# Fitting a helical minibinder to a PilZ domain-containing protein

The surface covered on this target, a PilZ domain-containing protein, combines a hydrophobic patch of strand residues, a proline-rich loop and an N-terminal stretch bearing charged side chains. A 74-residue minibinder lays two helices across it.

Target sequence: MKAGMSDHNKRDALRIPVKCKVKIRPLDYGPAYYGNCTDLSVSGLTVETNYVPRLDEKFDLFVMPPLDGAGPREPLAVRVKVVRCHQIEQGAIYELGLSILKVIR

Starting binder: EIEFIIRLRRIRRELEKEMAAEREFIRRLRERRRRARRRGEREEEAEAEEEIEEAERYLRRLKFIYSLVNMILQ

A model of the two together, with the target as the first chain:
């Protein structure tokens, strides 16, 4: 039976609004870009940024720890693919929908 | 802000339950793979292996979210 598969479908609806600073590292050795993660789920993240990627572009995304936290902390890292991109303000702020391809250590 | 923290703590508990359930699911799949291997059932073994790989990917994603929630709650 596929009870676990049914539970997996239900779990894909989990969405967590957050406010986390992120660093974008393009895979082509270009400069880093910065932004904010506003939503996350098991399958993806939403990021606001001035970086304008191509659709289907892959890059590394680092979710930064809060500056005022205690102790040493490493950023969390994932490799992602751009699945949507649209402008949310005149002047160059874009909302990126990113699917998670791989969790990086 | 207190409401946000309470919500994140609730989500963390749900993630803990989900991760435990996924670990148990993987344990059962590994048992199916072992049984198929002992019986020489190559198709059943391959099916279990594919399911294990998918479940392990899902568990890694859950762990990432759990780490991020913990990072925020610190």
């Amino acid at each position: 039976m596929k009870a676990g598969m049914s539970d997996h479908n239900k779990r894909d609806a989990l969405r967590i609004p957050v406010k986390c600073k992120v660093k974008i590292r393009p895979l082509d050795y270009g400069p880093a870009y910065y932004g904010n993660c506003t939503d996350l789920s098991v399958s993806g993240l939403t990021v606001e940024t001035n970086y304008v990627p191509r659709l289907d572009e892959k890059f590394d995304l680092f979710v930064m720890p809060p500056l005022d936290g205690a102790g040493p902390r490493e950023p969390l890292a994932v490799r992602v693919k751009v699945v949507r991109c649209h402008q949310i303000e005149q002047g160059a702020i874009y909302e990126l929908g990113l699917s998670i391809l791989k969790v990086i250590r | 802000e207190i409401e946000f923290i309470i919500r994140l703590r609730r989500i963390r508990r749900e993630l803990e339950k989900e991760m435990a359930a996924e670990r148990e699911f993987i344990r059962r799949l590994r048992e199916r793979r072992r049984r198929a291997r002992r019986r020489g059932e190559r198709e059943e073994e391959a099916e279990a292996e594919e399911e294990i790989e998918e479940a392990e990917r899902y568990l890694r994603r859950l762990k990432f979210i759990y780490s991020l929630v913990n990072m925020i709650l610190q």

All structures here are models, so every effect on binding is computed rather than measured. Each round modifies the working design, the best binder so far, and substitutions carry forward only where stated. Substituted residues always belong to the binder, and their contact partners to the target.

## The N-terminal stretch

Round 1 combines Glu22Trp, Tyr58Leu and Leu62Glu. Glu22 hydrogen-bonds to target His8 and forms a salt bridge with Arg11, Tyr58 rests against Arg11 and Val42, and Leu62 grazes Val42. If these substitutions go ahead, the working design is predicted to remain the better binder. The variant has no reliable modeled placement, possibly because both partners of Arg11 disappear together.

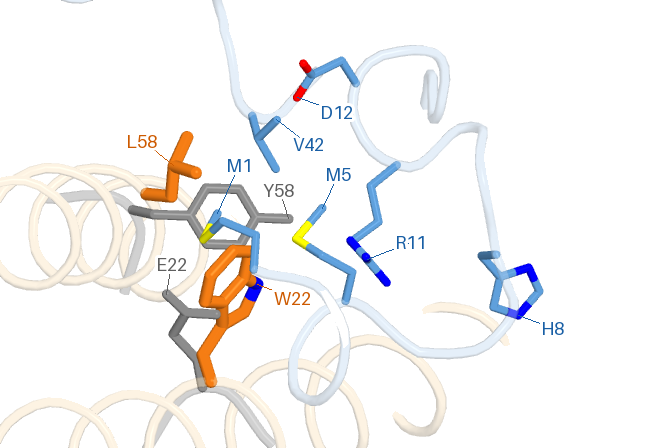
Binder Glu22Trp and Tyr58Leu near target His8, Arg11 and Val42, with old side chains gray, new ones orange and target residues blue. Dashes in these pictures mark polar contacts in a single prediction; only those that persist from model to model count as bonds in the text.

Round 2 pairs Phe25Tyr with Arg39Glu. Phe25 lies against target Gly4, while Arg39 has no lasting contact. This binder should bind about as avidly as the working design. Tyr25 meets His8 instead and Glu39 stays free, suggesting an even trade of contacts.

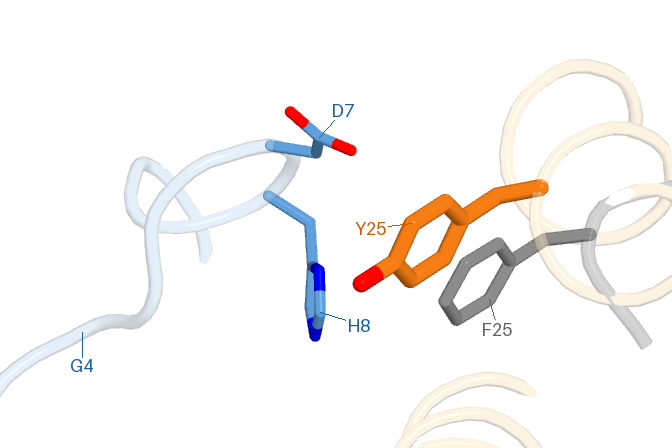
Binder Phe25Tyr beside target Gly4, Asp7 and His8.

## The hydrophobic patch and neighboring loops

Round 3 tests Phe64Tyr, where phenylalanine sits against target Leu76, Val78 and Val103. The substitution is expected to weaken binding. No dependable pose emerges, but a likely reason is the cost of burying a hydroxyl among nonpolar side chains.

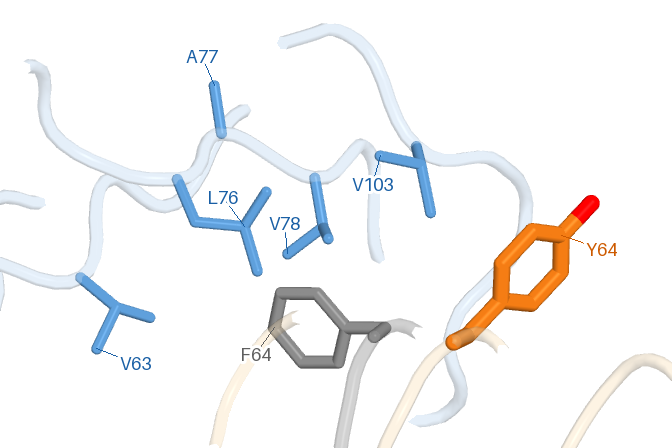
Binder Phe64Tyr among target Val63, Leu76, Val78 and Val103.

Round 4 makes Val69Phe, at a valine that only brushes target Ile16. Predicted affinity is reduced. The binder cannot be placed with confidence, so crowding by the larger ring is only a guess.

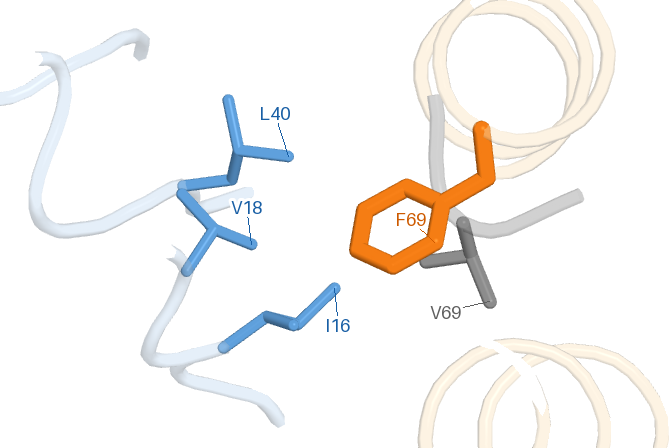
Binder Val69Phe near target Ile16, Val18 and Leu40.

Round 5 joins Glu14Arg and Leu68Ile. Glu14 has no stable partner, and Leu68 covers target Leu40, Val63 and Leu76. With these changes, the working design should be outperformed, and both are kept. Ile68 retains the same partners, Arg14 reaches target Leu14, and binder Glu54 gains a salt bridge to Arg11. Either the added contacts or isoleucine's shape could be responsible.

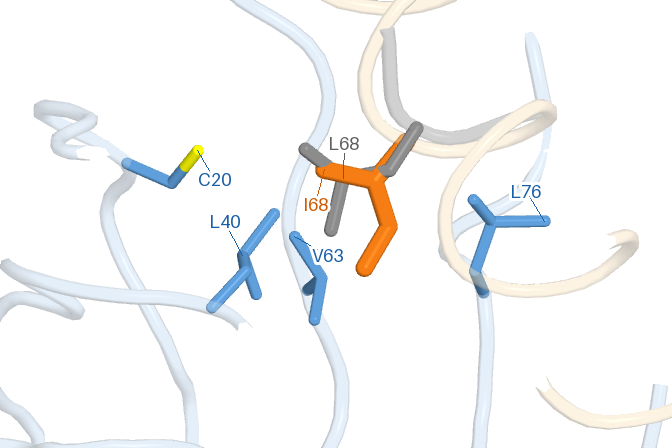
Binder Leu68Ile with target Cys20, Leu40, Val63 and Leu76.

Round 6 introduces Met71Trp, where methionine touches target Val63, Pro65 and Leu76. This is expected to improve binding, and it is carried forward. Tryptophan holds those partners and adds Met64, Pro66, Arg73 and Pro75. Its broad face probably suits the proline rings, outweighing losses elsewhere that include binder Glu54's salt bridge.

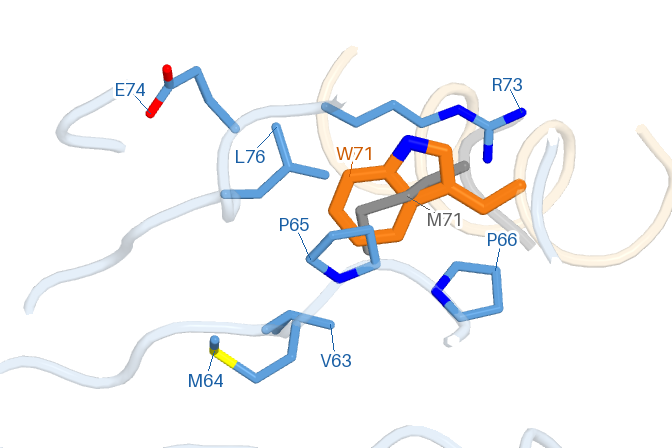
Binder Met71Trp beside target Val63, Met64, Pro65, Pro66 and Leu76.

Round 7 brings Phe25Tyr, Ile65Val and Ser67Gln. Phe25 contacts target Gly4, Ile65 meets Ile16, Ser41 and Val42, and Ser67 lies on Leu76. The new binder should bind more avidly and becomes the working design. Tyr25 moves to His8, Val65 sits on Leu40 and Val42, and Gln67 keeps Leu76. Binder Arg60 and Phe64 also pick up Val103 and Ile100, respectively, so the second helix may seat better, though no single substitution can be credited.

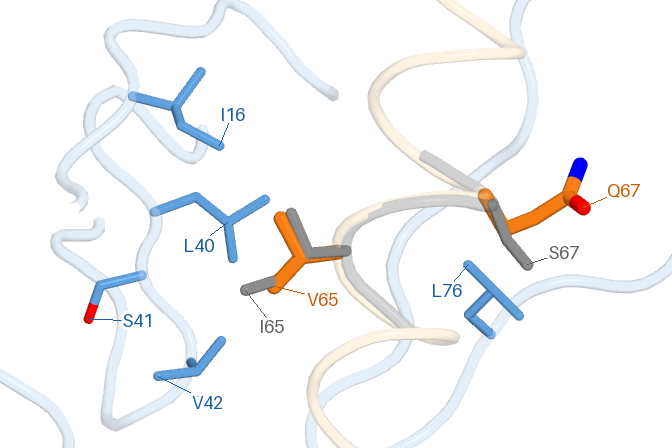
Binder Ile65Val and Ser67Gln with target Ile16, Leu40, Val42 and Leu76.

Round 8 applies Arg14Lys, Glu22Asp, Arg61Thr and Ile68Val. Arg14 touches target Leu14, Glu22 grazes His8 and Arg11, Arg61 meets Val42 and hydrogen-bonds to the Ile100 backbone, and Ile68 spans Leu40, Val63 and Leu76. Predicted affinity falls sharply. Lys14 keeps its partner, but Asp22 disengages, Thr61 lacks the hydrogen bond and Val68 reaches only Leu40. Shortening all four side chains probably leaves the interface underfilled.

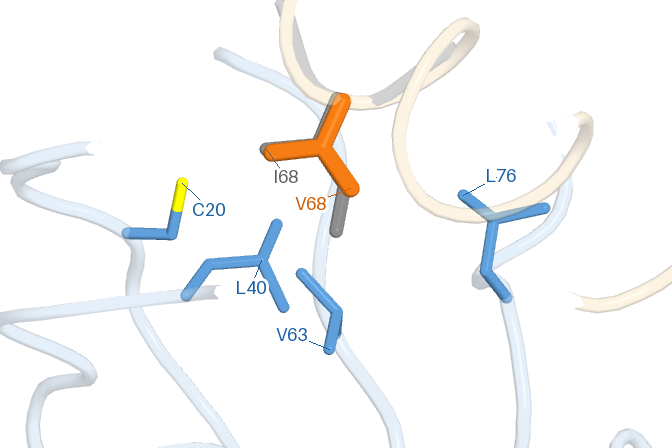
Binder Ile68Val among target Cys20, Leu40, Val63 and Leu76.

Round 9 combines Arg14Glu, Phe64Asn, Gln67Arg and Val69Ser. Phe64 nests among target Val63, Leu76, Val78, Ile100 and Val103, while Arg14 touches Leu14, Gln67 touches Leu76 and Val69 brushes Ile16. If these go ahead, the working design is predicted to be much the better binder. The pose shifts: Asn64 keeps only Ile100 and Val103, Arg67 turns to Val103, and Glu14 and Ser69 make glancing contacts. Lost hydrophobic burial is a plausible cause.

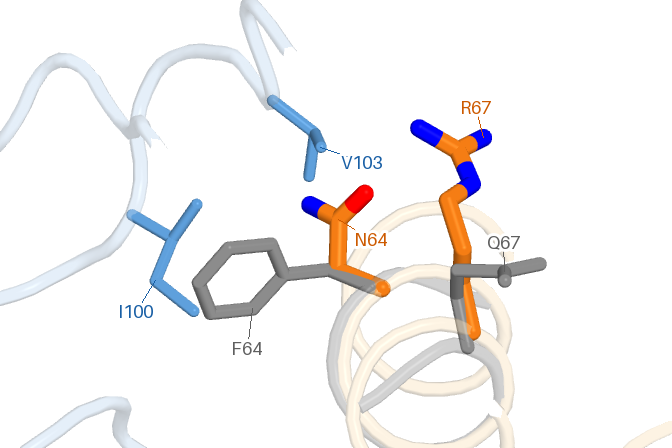
Binder Phe64Asn and Gln67Arg near target Ile100 and Val103, with the old binder laid onto the new pose.

Round 10 tries Glu54Phe, Arg60Ile and Phe64Tyr. Glu54 is currently unengaged, Arg60 leans on target Val103, and Phe64 occupies its hydrophobic site. This binder should bind far less avidly. In a shifted pose, Phe54 meets Arg11 and Ile60 loses contact. Tyr64 leaves Val63, Leu76 and Val78 and hydrogen-bonds to the Leu101 backbone. As in round 3, the site seems to disfavor a hydroxyl.

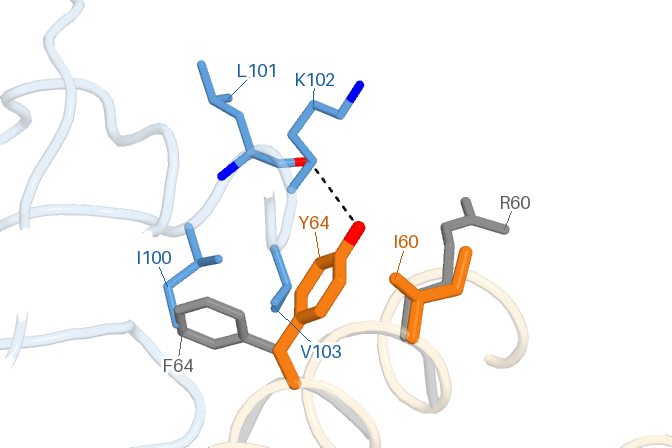
Binder Phe64Tyr and Arg60Ile by target Ile100 through Val103, with the old binder superposed on the new pose.

## The rim and center of the interface

Round 11 makes Phe4Tyr, Arg7Phe, Leu29Ser and Arg61Asn. Phe4 rests on target Pro17, Arg7 skims Arg15 and Pro17, Leu29 has no partner, and Arg61 contacts Val42 and the Ile100 backbone. The set is expected to improve binding, and all four stay. Tyr4 and Phe7 both lie against Pro17, Tyr4 hydrogen-bonds to its backbone, and Asn61 does likewise with Val42. Ser29 stays free. Aromatic packing and backbone hydrogen bonds may share the gain.

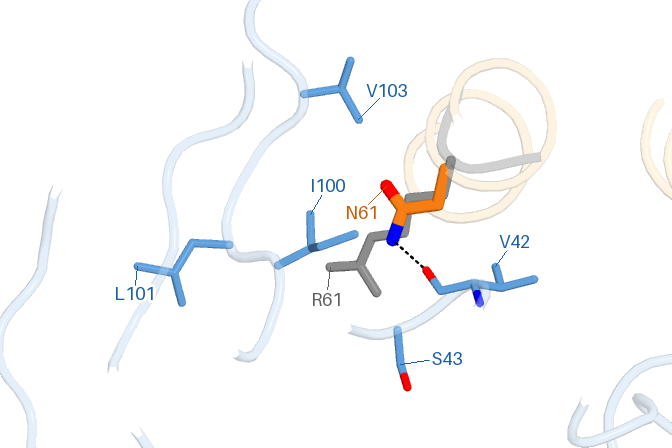
Binder Arg61Asn with target Val42, Ser43 and Ile100.

Round 12 tests Tyr4His, Glu50Met, Glu54Met and Gln67Leu. Tyr4 bonds to target Pro17, Glu50 is free, Glu54 again pairs with Arg11, and Gln67 touches Leu76. Computed affinity is reduced. His4 and Leu67 preserve their packing, but neither methionine engages. Losing the hydrogen bond and the salt bridge may explain the decline.

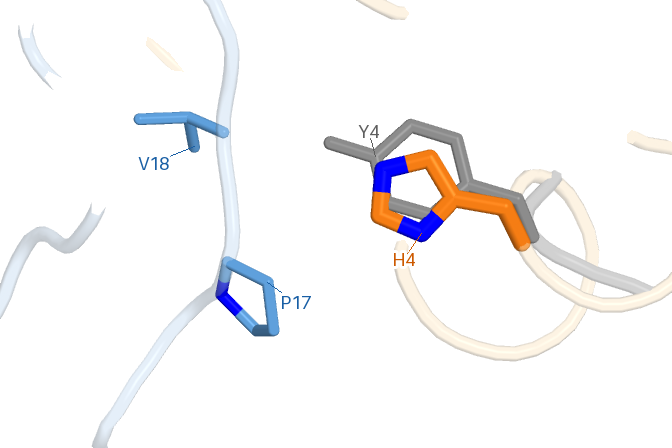
Binder Tyr4His beside target Pro17 and Val18.

Round 13 introduces Glu47Arg, Tyr58Gln, Leu62Val and Trp71Leu. Glu47 is unengaged, Tyr58 meets target Arg11 and Val42, Leu62 meets Val42, and Trp71 covers the proline-rich loop. Against this variant, the working design should remain the better binder by far. Arg47 stays free and Val62 keeps Val42, but Gln58 loses Arg11, and Leu71 touches only Pro65, Pro66 and Arg73. Removing two large rings probably sacrifices too much buried surface.

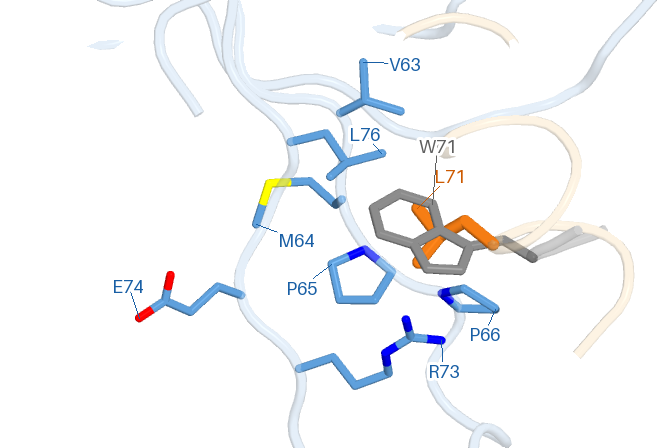
Binder Trp71Leu near target Val63, Pro65, Pro66, Arg73 and Leu76.

Round 14 combines Tyr4Phe, Tyr58His, Phe64Trp and Gln67Phe. Tyr4 engages target Pro17, Tyr58 meets Arg11 and Val42, Phe64 fills its site, now including Leu45, and Gln67 touches Leu76. The binder should bind much less avidly. Its pose changes, with Phe4 moving to Pro66, His58 keeping only Val42 and Phe67 adding Val103. Trp64 lies on Ile100, Lys102 and Val103, perhaps too bulky for phenylalanine's place.

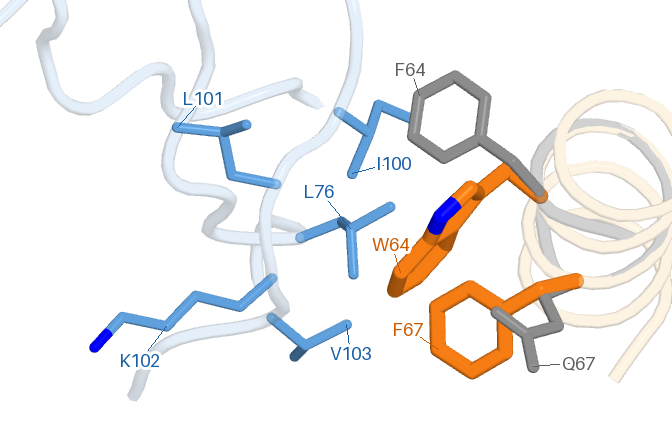
Binder Phe64Trp and Gln67Phe near target Leu76, Ile100 and Val103, with the old binder overlaid on the new pose.

Round 15 makes Leu15Val, where leucine contacts target Leu14. This is expected to leave binding about as it is. Valine only grazes Leu14, suggesting that this contact contributes little.

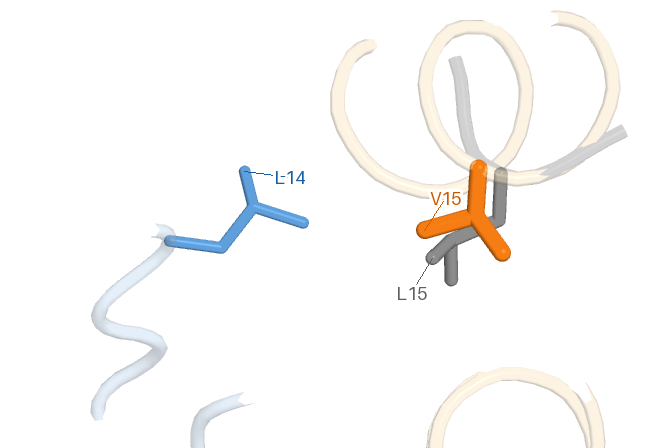
Binder Leu15Val beside target Leu14.

Round 16 applies Phe7Met, Glu22Arg, Gln67Arg and Trp71Phe. Phe7 touches target Pro17, Glu22 bonds to His8 and Arg11, Gln67 meets Leu76, and Trp71 spans the loop. Predicted affinity is greatly reduced. Met7 keeps Pro17 and Arg67 adds a hydrogen bond to the Arg105 backbone, but Arg22 disengages, and Phe71 loses Val63 and Pro75 while gaining Arg73. Charge reversal near Arg11 and the smaller ring are both plausible causes.

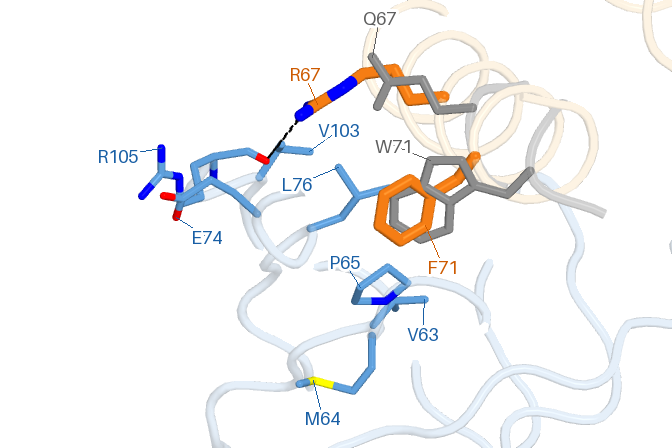
Binder Trp71Phe and Gln67Arg with target Val63, Pro65, Leu76 and Arg105.

## Around the binder's first helix

Round 17 tests Arg28Val, at a position without lasting target contact. If it goes ahead, the working design should be roughly matched. Valine also finds no partner, as expected outside the interface.

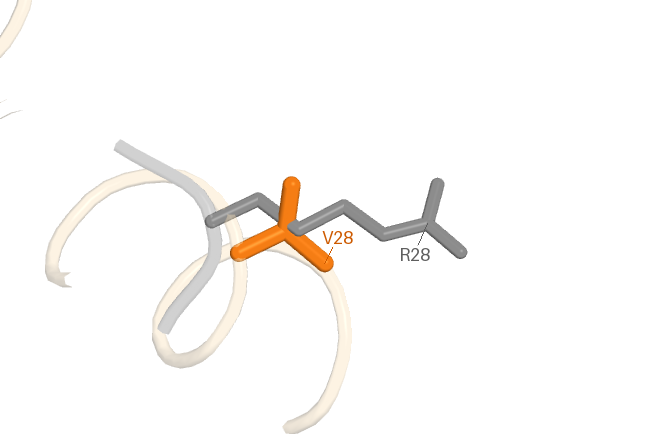
Binder Arg28Val, with no target residue near enough to draw.

Round 18 brings Glu18Trp, Ala21Glu, Arg30Lys and Arg60Glu. Glu18 sits near the similarly charged target Asp12, Ala21 and Arg30 are free, and Arg60 touches Val103. This binder should bind about as avidly as the working design. Trp18 meets Arg11 and Leu14, Glu21 pairs with Arg11, Lys30 stays free and Glu60 keeps Val103. Binder Arg14, Tyr25 and Glu54 each lose a contact, which may cancel the gains.

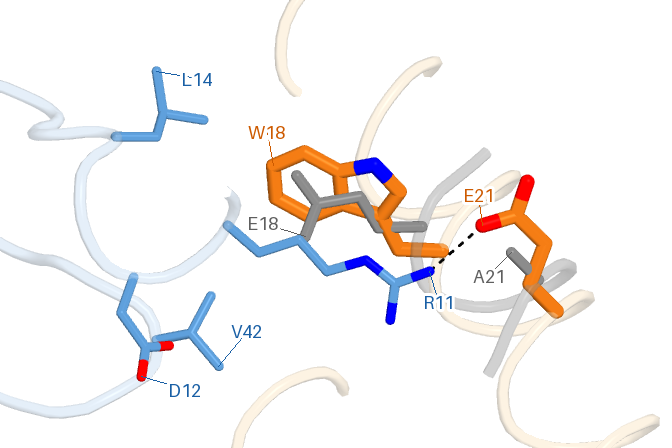
Binder Glu18Trp and Ala21Glu near target Arg11, Asp12 and Leu14.

## What the target wants from a binder

The best design overall comes from round 11, includes the substitutions of rounds 5, 6 and 7, and is predicted to bind far better than the start.

Final binder: EIEYIIFLRRIRRRLEKEMAAEREYIRRSRERRRRARRRGEREEEAEAEEEIEEAERYLRNLKFVYQIVNWILQ

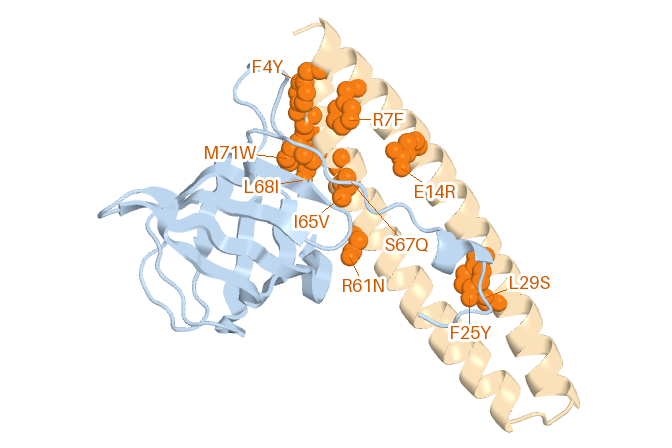
The final complex, with the target pale blue, the binder pale orange and side chains that differ from the start as orange spheres.

The predictions favor a closely fitted hydrophobic face on the binder's second helix: Phe64 in the strand patch, Val65 and Ile68 alongside, and Trp71 across the proline-rich loop. Single substitutions support the choices at 64 and 71, while the other preferences rest on grouped changes.

Around that core, they favor binder Tyr4 and Phe7 against target Pro17, a hydrogen-bonding side chain at 61 and Tyr58 near Val42, Arg14 near Asp12 and Leu14, and glutamates at 22 and 54 facing Arg11.

They argue against tyrosine at binder position 64 and phenylalanine at 69. Less directly, they disfavor asparagine or tryptophan at 64, smaller side chains at 68 and 71, and positive charge at 22. New rim contacts offer little predicted benefit when they displace existing ones.